The surface this nanobody covers is a patch of β-strands and adjoining loops on a PDZ domain-containing protein from an Acidobacteriota bacterium. It mixes hydrophobic side chains with polar and charged ones.

The target sequence is: MRTRTLSVVIAAVSFLIVTAHADDKKPKCTTPPAECERIIRQMLSGRRYLGVQLQELNPGLSVKSVVEEGPADRANLRPGDRFMAVNGKSTKDATIQDFKKILTDAKETGRLWIIVQRDGILKKIELRMEPYTKAQIDKIVAQHLAEAHAIVASAPPQP

The starting nanobody is: EVQLQASGGGLVQPGGSLRLSCAASGITVSTYAMSWYRQAPGKQREVVATILSSGKTIYQDSVEGRFTISRDMAKNTVYLQMNSLKPEDTAVYFCNAFRLGGEVEDYWGQGTQVTVSS

Predicted starting complex, target first:
Amino acid sequence: MRTRTLSVVIAAVSFLIVTAHADDKKPKCTTPPAECERIIRQMLSGRRYLGVQLQELNPGLSVKSVVEEGPADRANLRPGDRFMAVNGKSTKDATIQDFKKILTDAKETGRLWIIVQRDGILKKIELRMEPYTKAQIDKIVAQHLAEAHAIVASAPPQP
Amino acid sequence: EVQLQASGGGLVQPGGSLRLSCAASGITVSTYAMSWYRQAPGKQREVVATILSSGKTIYQDSVEGRFTISRDMAKNTVYLQMNSLKPEDTAVYFCNAFRLGGEVEDYWGQGTQVTVSS
């Protein structure tokens, strides 16, 4: 398993990397499947998410992708949107760390108002970050077990 | 109780200038994100410019360099200086005050018409 991928899942209160873009070969997870499932469920429990993958523009941030049917998707954030402000703070020159701090400050209500620039036009987007549902957590766990534990699945069978 | 009074619209030739004013009462403009929106016939309302509580400004690409948003805290008023006006700038312009407090505060002024025509 790639350290960067695990760090993003663990570190982000507010966004989930949903991507198959870069790497056909994922690092294998060495944690036993049941323990890995427990860790993932514990990390996602009670957290709010925005449902975007960010891209650093140096300076600034844009939407690389959105989680299908997640808060960002439903609020009409789209790939290529450049973040100009979030909750009254300028994000025109923001780093990912600046953005994460803004989301952390909003964790009580989950409410975000966002100004993006899309194709030269400013758009105001209001949304609420949401807790992960059980179904979403189940899907994330199932994907991880299927993709990262293939070597475990090829171990000698038990009757 | 909160009122945003927009004024300064009118008819102007291409290349001309106008200054829109938004006088606020019931709020202090420096604690809000103050925006100018516009709505052209048949189009959705869009953000043109915003001045954040910090004083930092954000512009739509099509107006950057031509429009300037500013505020006068003594007069509790927000301005939009519009220079080098184009027919594409023809719209009703609206003032907006927005803040995330304990509840969402989202106040709107009535519109002022800007028409750029030869």

Every structure here is computed, and the effects on binding, however reasonable, are predictions rather than measurements. Residues are numbered sequentially along each chain, not by an antibody scheme. Each round mutates the best nanobody so far, called the parent.

What happens with Asn96→Tyr + Leu100→Phe, both in CDR3? The pair is predicted to bind far more weakly, with no reliable placement on the target. In the parent, Asn96 only grazes the target's Lys124, while Leu100 rests against its Arg111 and Trp113. Two aromatic rings may be too bulky here, though either mutation could be responsible.

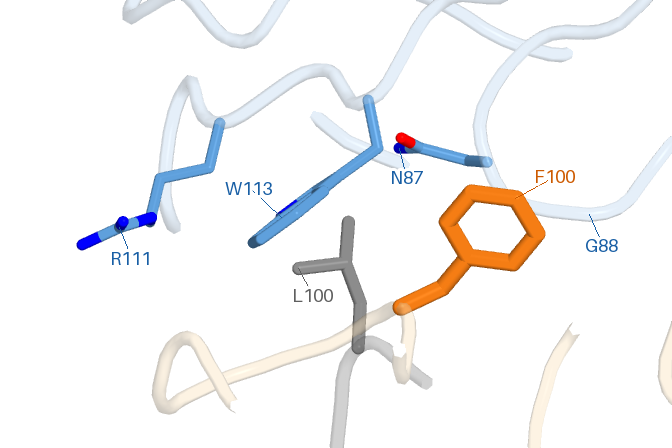
Leu100→Phe near the target's Arg111 and Trp113, with the old side chain gray, the new one orange and target residues blue. Only one of the repeated predictions is pictured each time, with dashes for its possible hydrogen bonds; only those that persist from model to model count as bonds in the text.

How does Leu52→Val + Tyr59→Trp fare in CDR2? The calculation strongly disfavors it and settles on no clear binding mode. Leu52 lies across the target's Ala85, Gly88, Ser90 and Trp113, and the shorter valine may not span them. Tyr59 only brushes the target's Gln117 and Leu122, but a larger ring there could also interfere.

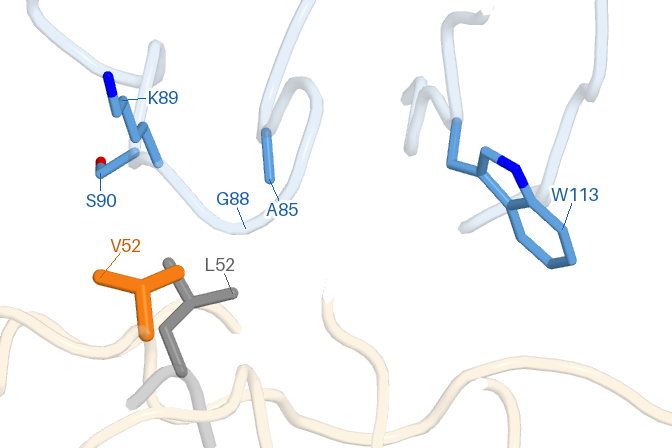
Leu52→Val beside the target's Ala85, Gly88, Ser90 and Trp113.

What about Ile58→Met + Val104→Gly? These are predicted to destabilize the complex severely, leaving its geometry uncertain. Ile58 in CDR2 sits on the target's Met84, Ala85 and Leu122, while Val104 in CDR3 hardly reaches its Arg111. Methionine is more flexible than isoleucine and glycine loosens a backbone, so both may raise the cost of holding a bound shape.

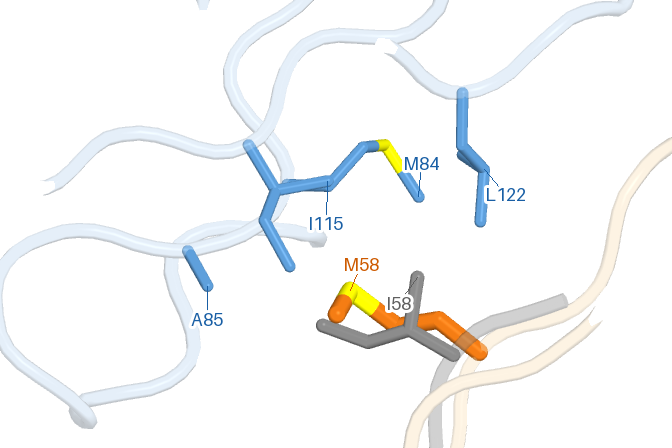
Ile58→Met among the target's Met84, Ala85, Ile115 and Leu122.

What does Ile58→Arg + Tyr59→Leu do? The variant is predicted to bind much more weakly and cannot be placed with confidence. Arginine brings a charge to the position facing the target's hydrophobic Met84 and Leu122, plausibly a poor match. The neighboring Tyr59 has little contact to lose, but its share of the effect is unknown.

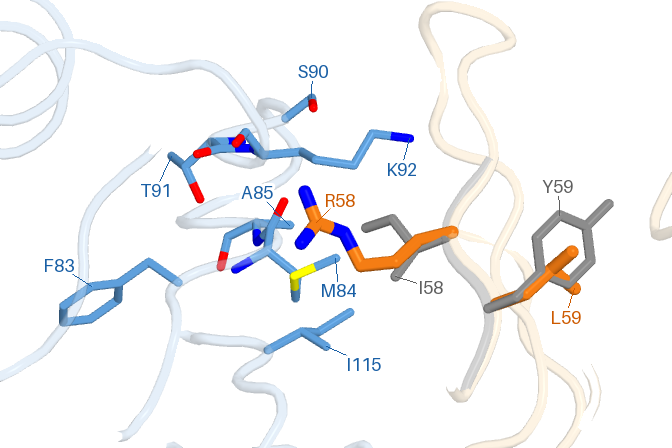
Ile58→Arg + Tyr59→Leu laid onto the parent's pose, near the target's Met84, Ala85 and Ile115.

How does the calculation treat Leu52→Thr + Glu103→Leu? It disfavors the pair heavily, and no dependable pose emerges. Glu103 in CDR3 is only marginally in touch with the target's Arg111. Threonine, like valine, is shorter than leucine and branches close to the backbone, so lost reach toward the target's Ala85 and Trp113 is again a possible cause.

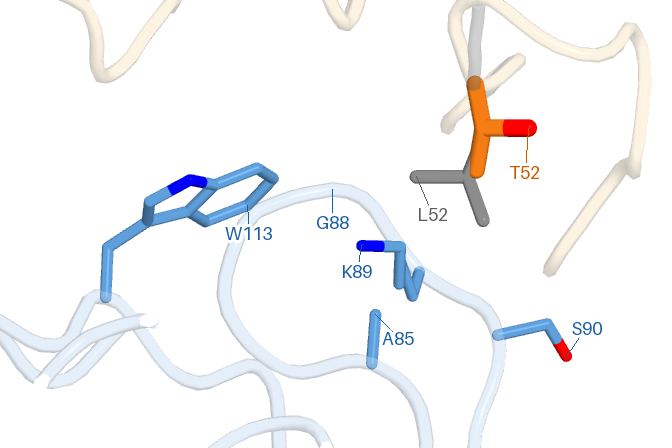
Leu52→Thr laid onto the parent's pose, with the target's Ala85, Gly88, Ser90 and Trp113.

Where does Ala33→Ile + Lys56→Ile lead? This variant is predicted to bind more weakly, although it keeps a defined pose. Position 33 in CDR1 trades the target's Trp113 for its Gly88, while position 56 in CDR2 stays on its Ser90. Farther away, the nanobody's Asp61 loses its packing and backbone hydrogen bond with the target's Gln117, and its Phe98 leaves the target's Glu126. Extra bulk at position 33 may nudge the whole nanobody out of place.

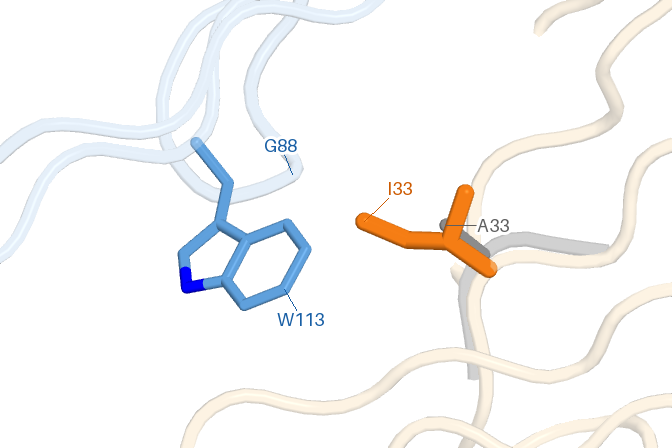
Ala33→Ile next to the target's Gly88 and Trp113.

And Tyr59→Ile + Val104→Arg? The calculation favors this pair, and it becomes the parent. Ile59 skims the target's Gln117 and Leu122 just as tyrosine did, and Arg104 finds no lasting partner, so their own contacts do not explain the gain. The nanobody's Ile58 does pick up the target's Ile115, suggesting a better seating of CDR2.

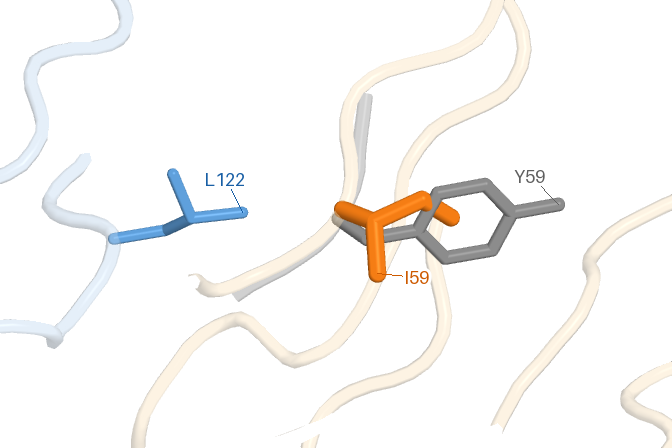
Tyr59→Ile near the target's Leu122.

What follows from Lys56→Tyr + Gly102→Asp? Together they are predicted to stabilize the complex, and both are carried forward. Tyr56 lies against the target's Ser90, as lysine did, and Asp102 in CDR3 makes glancing contact with its Arg111 where glycine had no steady partner. The nanobody's Ile59 gains a backbone hydrogen bond to the target's Gln117. In this new parent, Arg104 also forms a salt bridge with the target's Glu126, despite the like charge of its Lys124 nearby. Neither mutation can be credited alone.

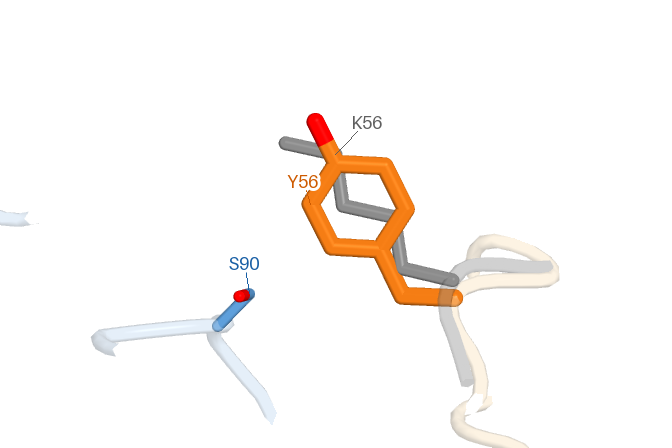
Lys56→Tyr beside the target's Ser90.

What comes of Tyr56→Ser + Phe98→Tyr? Predicted binding is essentially unchanged, so the parent stays. Ser56 retains only a light touch on the target's Ser90. Tyr98 in CDR3 keeps the target's Trp113 and adds a hydrogen bond to its Glu126, but gives up its Lys124. Elsewhere, CDR2 gains contacts with the target's Ala85, Lys89 and Lys92, while the framework's Ser62 loses a backbone hydrogen bond to the target's Gly120. The gains and losses may simply cancel.

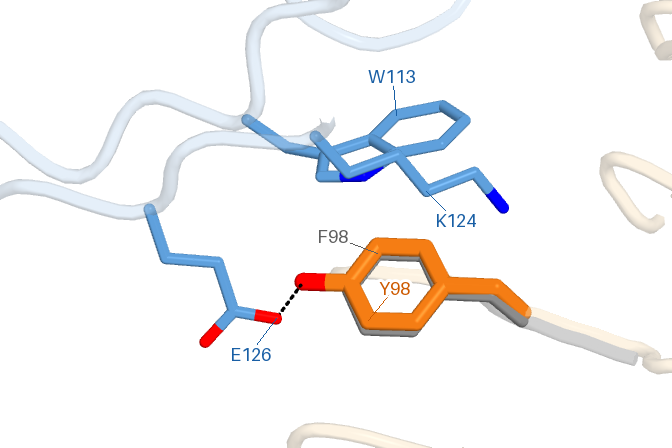
Phe98→Tyr with the target's Trp113, Lys124 and Glu126.

How about Phe98→Leu + Arg104→Gly? The pair is predicted to destabilize the complex greatly, and the model no longer finds a trustworthy pose. Leucine lacks the flat ring that Phe98 lays against the target's Trp113, Lys124 and Glu126, and glycine cannot replace the salt bridge from Arg104 to that glutamate. Either loss could undermine CDR3.

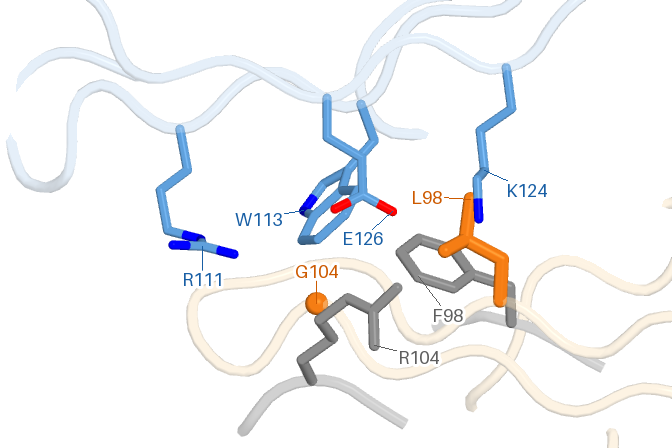
Phe98→Leu + Arg104→Gly facing the target's Arg111, Trp113, Lys124 and Glu126.

What is the effect of Leu52→Ser + Ile58→Tyr? Much weaker binding is predicted, with no convincing arrangement of the two chains. In this parent, Leu52 covers the target's Ala85, Gly88 and Ser90, and Ile58 fits against its Met84, Ile115 and Leu122. Serine probably offers too little hydrophobic surface at the first site, and tyrosine may crowd the second.

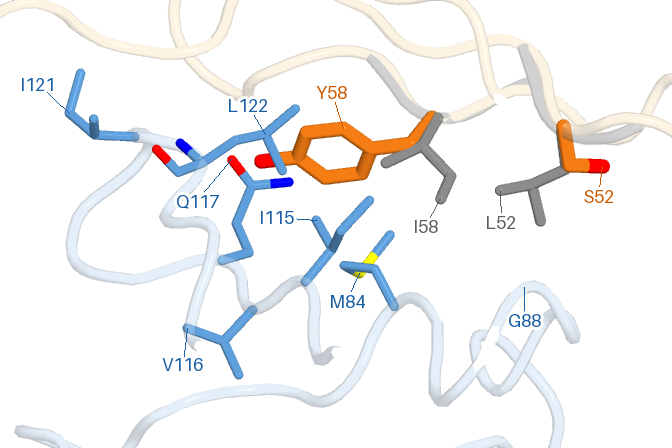
Leu52→Ser + Ile58→Tyr laid onto the parent's pose, with the target's Met84, Gly88, Ile115 and Leu122.

What should we expect of Phe98→Tyr + Arg104→Ile? It is strongly disfavored by the calculation, and its pose is unresolved. Tyr98 was tolerated earlier alongside Ser56, so suspicion falls on position 104, where isoleucine cannot form a salt bridge with the target's Glu126. That remains an inference, since the two variants also differ at position 56.

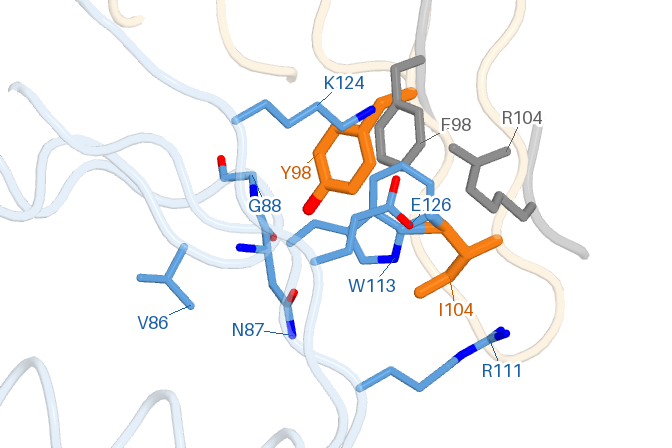
Phe98→Tyr + Arg104→Ile near the target's Arg111, Trp113, Lys124 and Glu126.

What if Tyr56→Lys + Arg104→Val restores two starting residues? The variant is predicted to bind far more weakly, without a well-defined pose. It gives up the ring on the target's Ser90 and the charge paired with its Glu126. Yet the starting nanobody has a defined pose with both Lys56 and Val104, so their effect appears to depend on the accompanying Ile59 and Asp102.

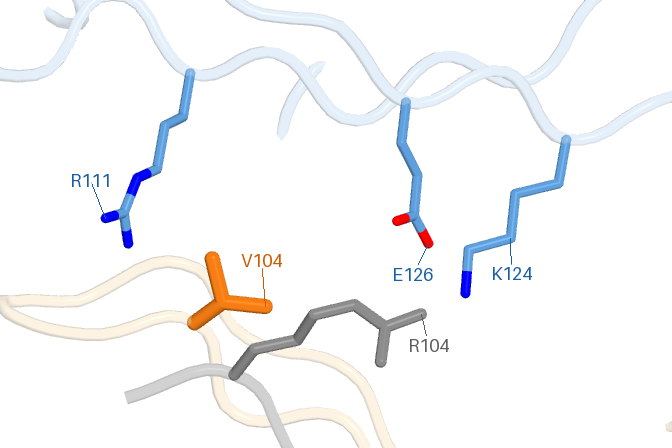
Arg104→Val beside the target's Arg111, Lys124 and Glu126.

How does Leu52→Tyr + Ile59→Glu turn out? A large destabilization is predicted, and the nanobody's position becomes uncertain. Tyrosine may be too large for leucine's place against the target's Ala85, Gly88 and Ser90. Ile59 bonds to the target's Gln117 through its backbone, which glutamate could also do, so any harm there is presumably indirect.

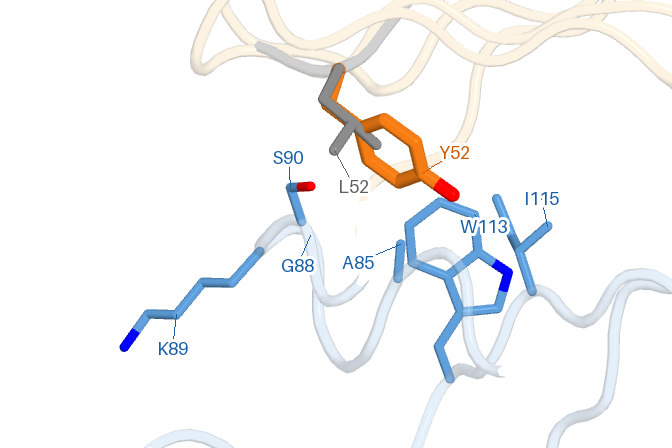
Leu52→Tyr laid onto the parent's pose, among the target's Ala85, Gly88, Ser90 and Trp113.

What does Leu52→Met + Asp106→Val bring? The calculation disfavors it by a wide margin and gives no reliable pose. Asp106 in CDR3 forms a salt bridge with the target's Lys124 in the starting design but only grazes it in this parent, so its contacts explain little. Methionine keeps position 52 hydrophobic, hinting that leucine's shape matters too, although Val106 could instead disturb the loop.

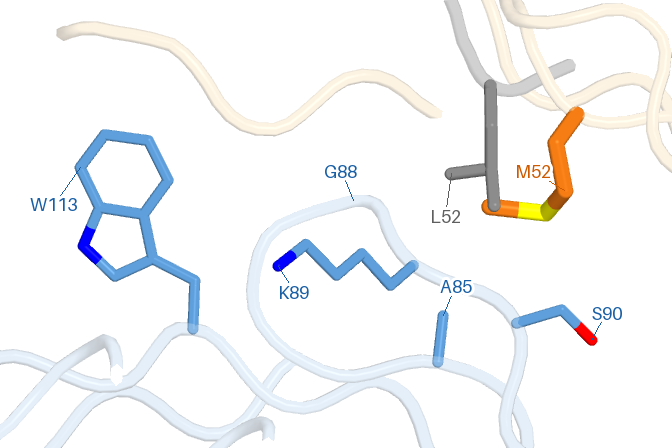
Leu52→Met against the target's Ala85, Gly88, Ser90 and Trp113.

The best design overall is therefore the parent from the eighth round, carrying Lys56→Tyr + Tyr59→Ile + Gly102→Asp + Val104→Arg. It is predicted to bind much more tightly than the start, with a confidently modelled interface.

Its sequence is: EVQLQASGGGLVQPGGSLRLSCAASGITVSTYAMSWYRQAPGKQREVVATILSSGYTIIQDSVEGRFTISRDMAKNTVYLQMNSLKPEDTAVYFCNAFRLGDEREDYWGQGTQVTVSS

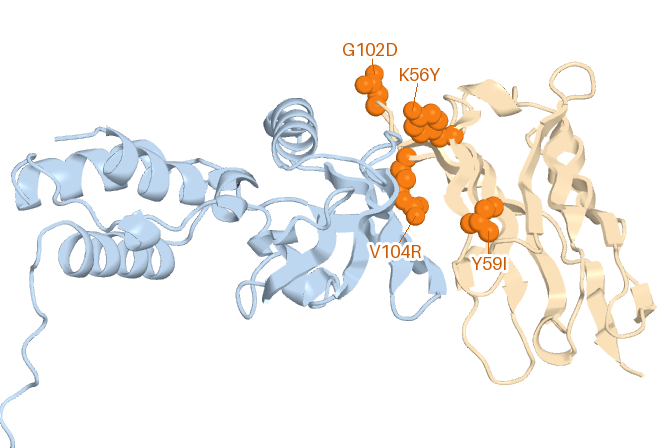
The whole final complex, with the target pale blue, the nanobody pale orange and the side chains that differ from the start as orange spheres.

So what does this target want? In CDR2, the predictions favor medium-sized, branched hydrophobic side chains: Leu52 over the target's Ala85, Gly88 and Ser90, and Ile58 against its Met84, Ile115 and Leu122. Around the target's Trp113, they favor a small Ala33, an aromatic ring at position 98 and Leu100. With Tyr56, Ile59 and Asp102 in place, they favor a positive Arg104 opposite the target's Glu126.

The modelled interface also draws on framework residues that were never mutated. The nanobody's Glu46, Val47 and Gln60 cover the target's Ile121 and Leu122, while its Asp61 forms a salt bridge with the target's Arg82 and hydrogen bonds with its Gln117 and Gly120.

Because mutations always came in pairs, no single position is isolated. Within that limit, the predictions argue against replacing Leu52 or Ile58, adding bulk at positions 33 or 100, removing the ring at 98, or losing the charge at 104 once its salt bridge has formed.